Mutating a nanobody against a Nitrospira nuclear transport factor 2 family protein

The target is a nuclear transport factor 2 family protein from unclassified Nitrospira: MNAALMDAKQLASRYMHIVFENGDLDELYQIFHPALQFEGPLFKFASAEEYIEALKNSPPEHFGYEMIYAFEHDTTTCLIYRFTKPGVTTTMAQTFEVHHNRITHIHLIFDSSALQT

The starting nanobody, numbered sequentially rather than by an antibody scheme: QVQLVESGGGLVQAGGSLRLSCAASRRTSSNFILAWFRQAPGKEREFVAKIIIVGGIITYGDSVKGRFTISRDNAEYLVYLQMDSLKPEDTAVYYCAAISALPLLFGNGEFDYWGQGTQVTVSS

Computed backbone of the complex, before any changes:
Amino acid sequence: MNAALMDAKQLASRYMHIVFENGDLDELYQIFHPALQFEGPLFKFASAEEYIEALKNSPPEHFGYEMIYAFEHDTTTCLIYRFTKPGVTTTMAQTFEVHHNRITHIHLIFDSSALQT
Amino acid sequence: QVQLVESGGGLVQAGGSLRLSCAASRRTSSNFILAWFRQAPGKEREFVAKIIIVGGIITYGDSVKGRFTISRDNAEYLVYLQMDSLKPEDTAVYYCAAISALPLLFGNGEFDYWGQGTQVTVSS
């Protein structure tokens, strides 16, 4: 893939493939800035290594997503998608801010009560 | 690895108060959910209270709402359960538990770390 042609939407799509579609988590080092900031209702991370290590330590479960919207503004892509796993369905909004062909900031938004107990 | 140790259990008269403490063997990151559960003899384990460290969101079980307060001390890696207006029905072994928030979302949601429990007995 030509790195000069990857914009925020392309990087966000690659992230979704790696994380939700059984991709190689080590490839996240290719798309994350080392100082990645991740913020969500349940967790936050202050570096790419911290987030990638946490993902590697999470056992896989049966889950999926269905894309609803993708919006772009400047260097940021916002994905709206329906997250599903056994007993859980929730709509997520996730933004990806890109600088120098790397994701530097991710914000994840969803109603955490959907994960009950 | 995180090891959890509860303390503060004991015998108390109905209407009284107790404060349970849970000490972690190492700093839990902001990405943990900490909880109290209890189990009376012959009954299933019951959710009592939890705190999502990111954002400080607190949830209580219906049977203890308004009487129990969960809190934590960041400097001491301690979680507390203040139990007021105790009833004989609160008699149980109380367990401290923890899970990383990412396994909650992407995993099976089972709490991974459990203390050995502390007995609370409320006499009438």

All structures and outcomes here are computed predictions, untested by experiment.

1. The nanobody's Gly107, in CDR3, makes a backbone hydrogen bond to target Lys85. Would you expect Gly107Ala to give a stronger or weaker binder? Weaker, by prediction. No reliable binding pose emerges, so contacts cannot explain the loss. The starting nanobody remains the working design.

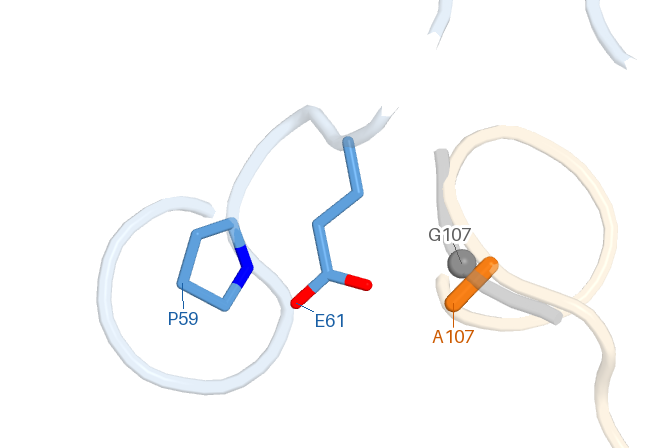
Gly107Ala near target Pro59 and Glu61, with the old residue gray, the new one orange and target residues blue. Each close-up shows one of several predicted models, with close polar atoms joined by dashes; a bond that most other predictions lack is treated as absent in the text.

2. Ala101 in CDR3 rests against target Leu42 and Phe43. Does Ala101Gly compromise recognition of the target? No, predicted recognition improves. Glycine only grazes those residues, while binder Phe106 gains a contact with target Val19. Removing the methyl group may let the loop settle better. Ala101Gly enters the working design.

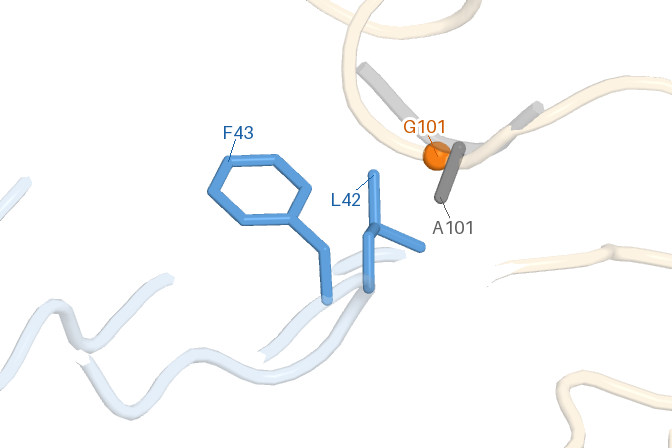
Ala101Gly beside target Leu42 and Phe43.

3. Ile52 in CDR2 touches target Leu42, while Leu104 in CDR3 touches target Leu42 and Leu115 and hydrogen-bonds through its backbone to Lys85. With Ile52Phe and Leu104Met together, is binding increased, decreased or unchanged? Decreased, in the prediction. Both positions keep Leu42 and the backbone bond survives, but Met104 misses Leu115, and binder Phe106 loses target Val19. Reduced hydrophobic packing may be responsible, though neither mutation can be blamed alone. Both are dropped.

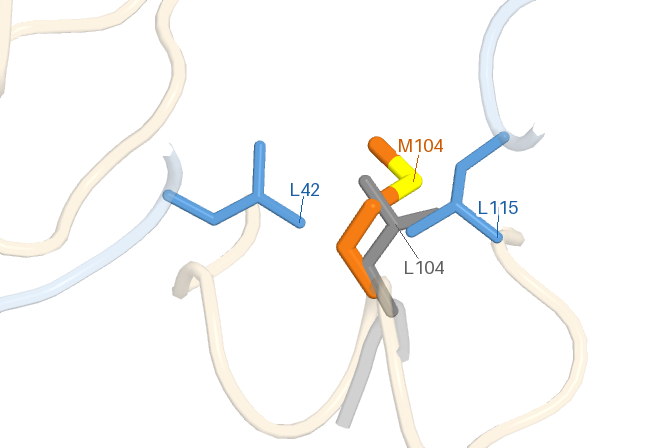
Leu104Met with target Leu42 and Leu115.

4. Asn31 in CDR1 lies against target Phe43 and hydrogen-bonds to the backbone of Lys44, while binder Gly101 skims target Leu42 and Phe43. Is binding lost with Asn31Leu plus Gly101Ile? Yes, predicted binding declines sharply, and the pair is discarded. There is no dependable pose. Leucine cannot make asparagine's side-chain hydrogen bond, and isoleucine may crowd the loop, so either could contribute.

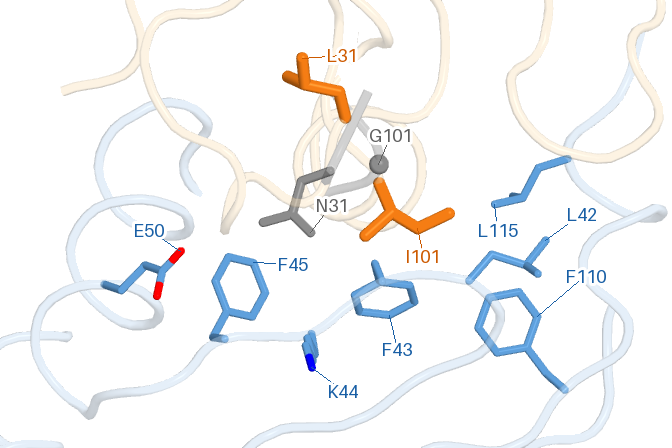
Asn31Leu and Gly101Ile near target Leu42, Phe43, Lys44 and Phe45.

5. Lys50 in CDR2 contacts target Gln116. Does Lys50Tyr strengthen binding? No, modelled binding gets weaker, so lysine stays. The tyrosine meets target Leu42 and Leu115, and the nanobody shifts. Despite new contacts elsewhere, binder Asn31 loses its bond to target Lys44, and binder Val54 loses target Leu42 and Phe43. Accommodating the ring seems to cost more than it gains.

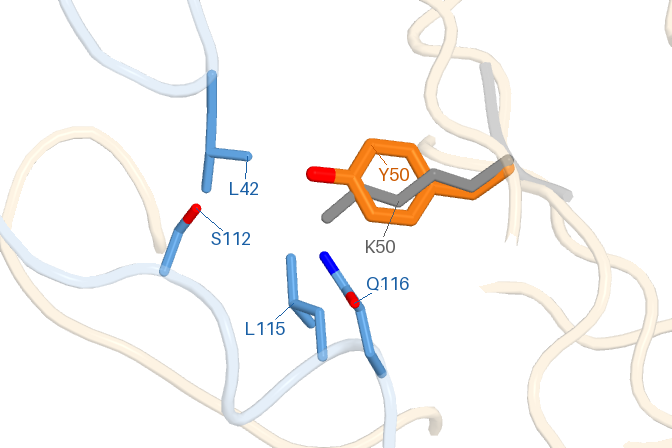
Lys50Tyr near target Leu42, Leu115 and Gln116, with the earlier binder overlaid on the new pose.

6. Asn108 in CDR3 has no consistent contact with the target. Would you call the Asn108Ser variant a stronger or weaker binder? Neither; it is predicted to be comparable. Serine finds no lasting partner either, which probably explains the indifference. The working design is unchanged.

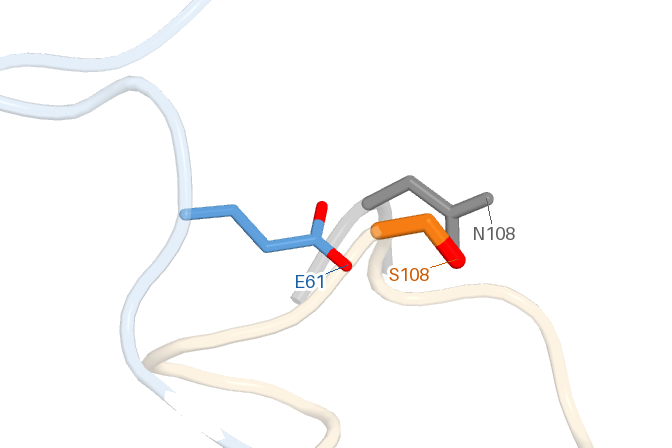
Asn108Ser with target Glu61.

7. Binder Gly107 bonds to target Lys85 through its backbone. Does Gly107Asp compromise recognition? Yes, predicted recognition is severely compromised, and glycine stays. As with alanine, no trustworthy pose results. These side chains may disturb the loop's local shape, but there are no contacts to confirm it.

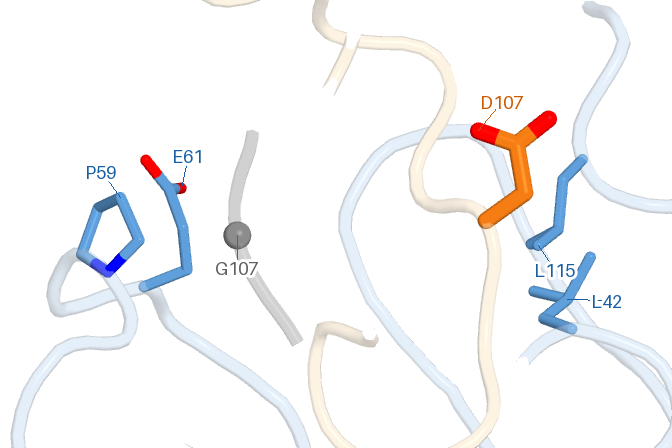
Gly107Asp overlaid on the earlier design's pose, with target Leu42, Pro59, Glu61 and Leu115.

8. Pro103 in CDR3 just brushes target Ser58. Would you classify binding after Pro103Ser as increased, decreased or unchanged? Increased, as computed. Serine forms a hydrogen bond to Ser58. The gain could come from that bond or from freeing the backbone of proline's ring. Pro103Ser joins the working design.

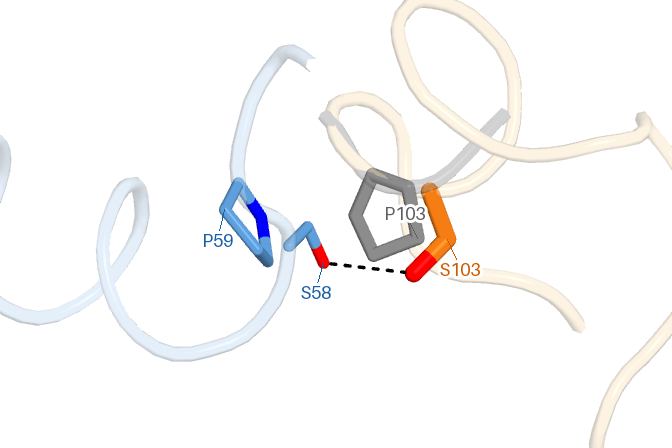
Pro103Ser beside target Ser58 and Pro59.

9. Phe106 in CDR3 nestles among target Val19, Phe20, Leu55, Pro60, Phe63 and Phe83. Is binding lost with Phe106Tyr? No, it is predicted to be preserved. Tyrosine keeps only Leu55, Phe63 and Phe83, suggesting that an aromatic ring against these residues does much of the work. The working design retains phenylalanine.

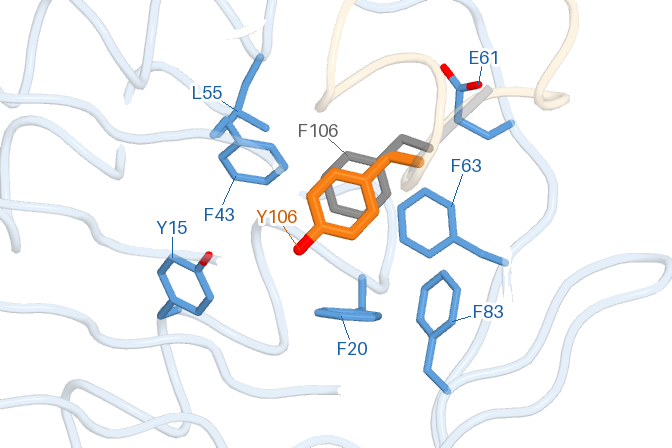
Phe106Tyr among target Phe20, Leu55, Phe63 and Phe83.

10. Binder Phe106 occupies that same hydrophobic pocket. Does Phe106Asp strengthen binding? No, predicted binding weakens, and the mutation is dropped. Aspartate hydrogen-bonds to target Ser58 and touches Pro60 and Phe63, but loses the rest of the pocket. A short, charged side chain is probably a poor substitute for a ring in such oily surroundings.

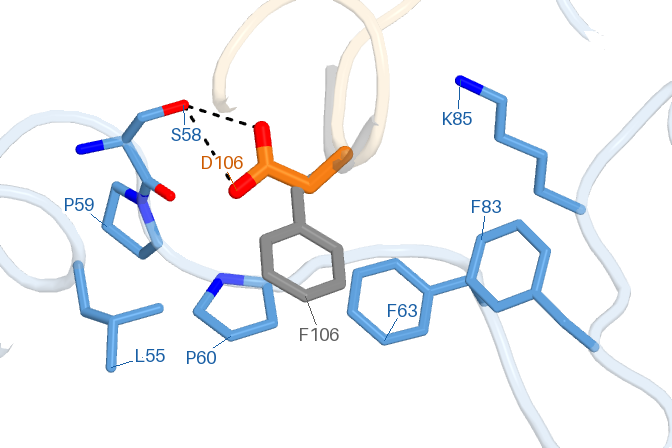
Phe106Asp with target Leu55, Ser58, Pro60, Phe63 and Phe83.

11. Binder Ser103 hydrogen-bonds to target Ser58. Would Ser103Gly make a stronger or weaker binder? Neither; modelled binding is much as before. Glycine gives up the bond and scarcely reaches Ser58, so the earlier gain more likely came from removing proline. Serine is retained.

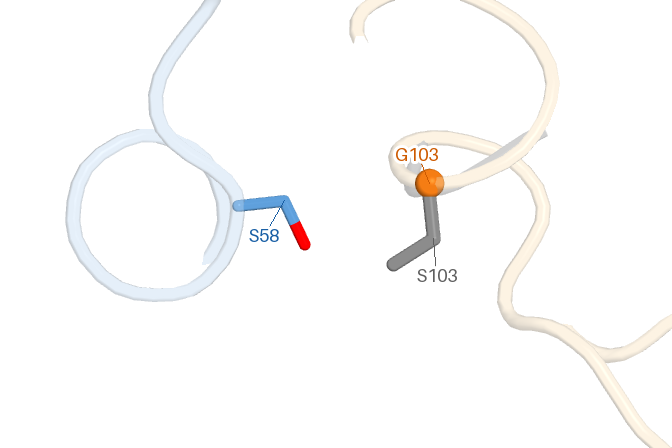
Ser103Gly beside target Ser58.

12. Binder Gly101 makes only glancing contact with target Leu42 and Phe43. Does Gly101Met compromise recognition? Yes, predicted recognition suffers greatly, so glycine stays. Methionine presses against both residues, but binder Val54 and Leu105 lose Phe43, and binder Leu104 loses Leu42. Bulk here appears to displace its neighbours, consistent with glycine outperforming alanine.

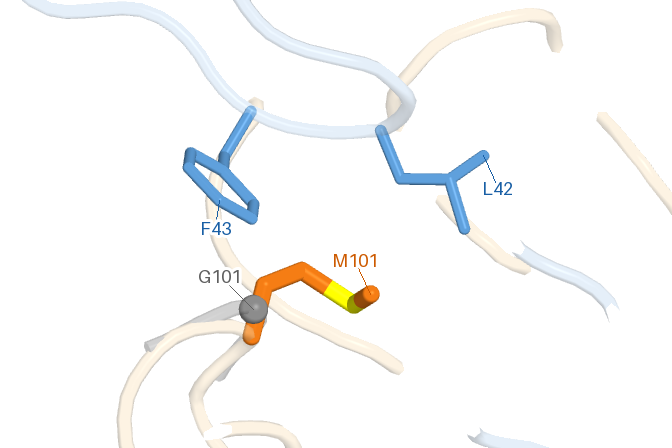
Gly101Met with target Leu42 and Phe43.

13. The hydrogen-bond partner of binder Ser103 is target Ser58. Does Ser103Tyr leave binding increased, decreased or unchanged? Essentially unchanged, by prediction. Tyrosine makes only faint contact with Ser58, again suggesting that the bond is dispensable and side-chain size matters little here. The working design keeps serine.

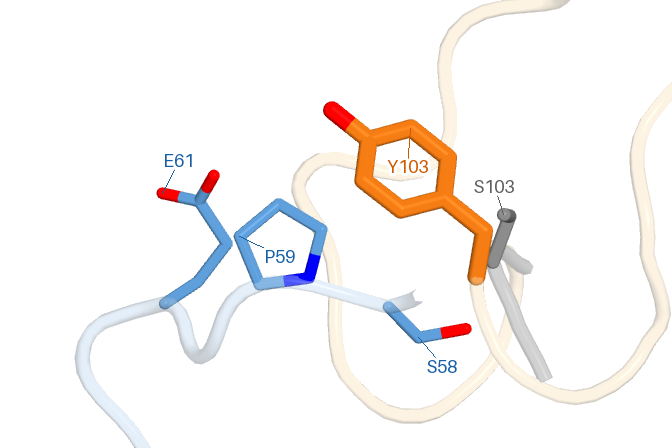
Ser103Tyr near target Ser58, Pro59 and Glu61.

14. Binder Lys50 now only grazes target Gln116, and binder Gly107 has its backbone bond to target Lys85. Is binding lost with Lys50Thr plus Gly107Glu? No, computed binding is preserved. Thr50 has no stable contact. Glu107 keeps the Lys85 bond and both touches and hydrogen-bonds to target Ser58, which loses its bond to binder Ser103. Glutamate's reach may offset a cost that alanine and aspartate cannot, though its effect is not separable from that of Thr50. Neither mutation is adopted.

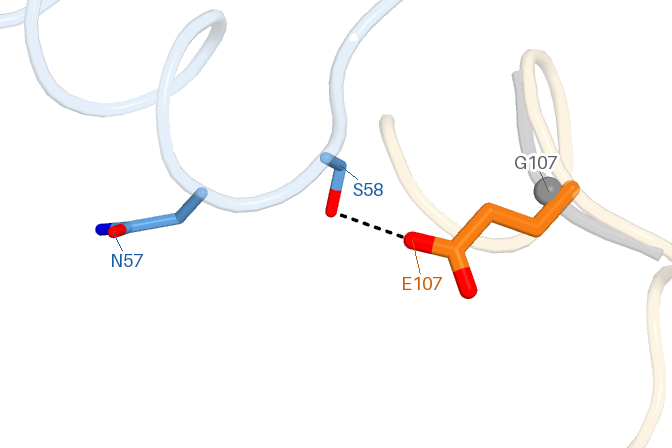
Gly107Glu with target Asn57 and Ser58.

15. Binder Asn31 touches target Phe43 and bonds to the Lys44 backbone. Leu105 in CDR3 sits against target Phe43, Phe83 and Leu115, with a backbone bond to Lys85. Do Asn31Ile and Leu105Ile together strengthen binding? No, predicted binding gets far weaker, and both are discarded. No credible pose is found. Losing asparagine's hydrogen bond or moving the side-chain branch at 105 could be responsible.

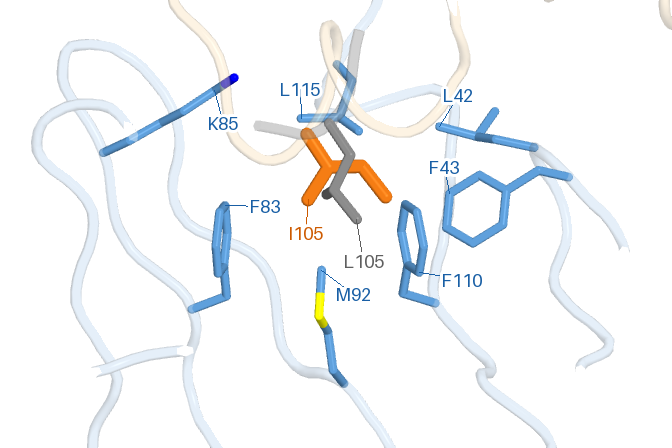
Leu105Ile among target Phe43, Phe83, Lys85, Met92 and Leu115.

16. Gly55 in CDR2 lightly touches target Pro41, while binder Leu104 contacts target Leu42 and Leu115 and bonds through its backbone to Lys85. Would Gly55Asn with Leu104Tyr give a stronger or weaker binder? Stronger, by prediction. Asn55 adds a hydrogen bond to the Pro41 backbone, and Tyr104 keeps all of leucine's partners. The new bond, the broader ring or both may help. Both mutations enter the working design.

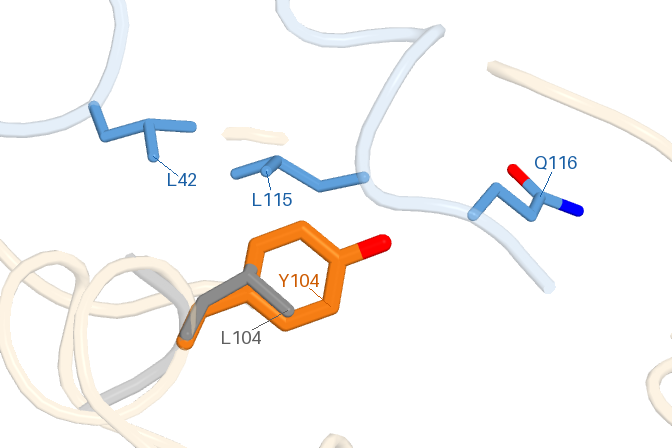
Leu104Tyr with target Leu42, Leu115 and Gln116.

The best design overall carries Gly55Asn, Ala101Gly, Pro103Ser and Leu104Tyr. It has a confidently modelled interface and is predicted to bind far better than the starting nanobody.

Its sequence is: QVQLVESGGGLVQAGGSLRLSCAASRRTSSNFILAWFRQAPGKEREFVAKIIIVNGIITYGDSVKGRFTISRDNAEYLVYLQMDSLKPEDTAVYYCAAISGLSYLFGNGEFDYWGQGTQVTVSS

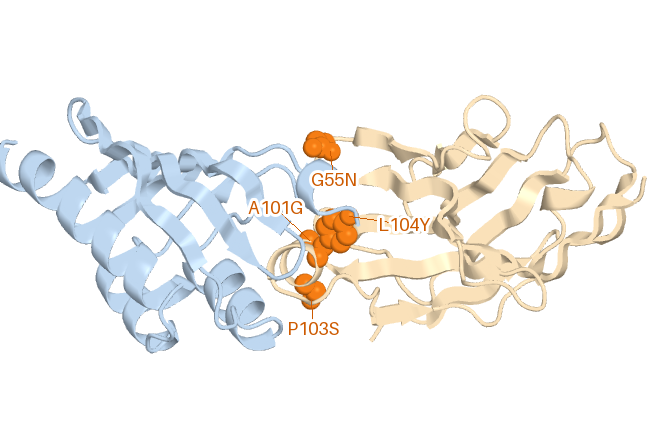
The final complex, with the target pale blue, the binder pale orange and side chains that differ from the start as orange spheres.

The predictions favor a hydrophobic CDR3 set against the target's nonpolar surface. Binder Leu102 covers target Phe43, Phe45, Ala54 and Leu55. Binder Tyr104 and Leu105 together cover target Leu42, Phe43, Phe83 and Leu115, and an aromatic ring at binder position 106 meets target Leu55, Phe63 and Phe83. In CDR2, Ile52 and Val54 add packing around target Leu42. Hydrogen bonds complete the fit: the binder backbone at 104, 105 and 107 holds target Lys85, while binder Asn31, Lys50 and Asn55 reach target Lys44, Gln116 and Pro41, respectively.

On the binder, the predictions also favor glycine at 101 and a replacement for proline at 103, where serine, glycine and tyrosine fare alike. Glycine is the safest choice at 107, although glutamate is tolerated alongside Thr50. They disfavor bulk at 101, aspartate at 106, alanine or aspartate at 107, and tyrosine at 50. Hydrophobic replacements for Asn31 also look risky, though they appear only in paired mutations.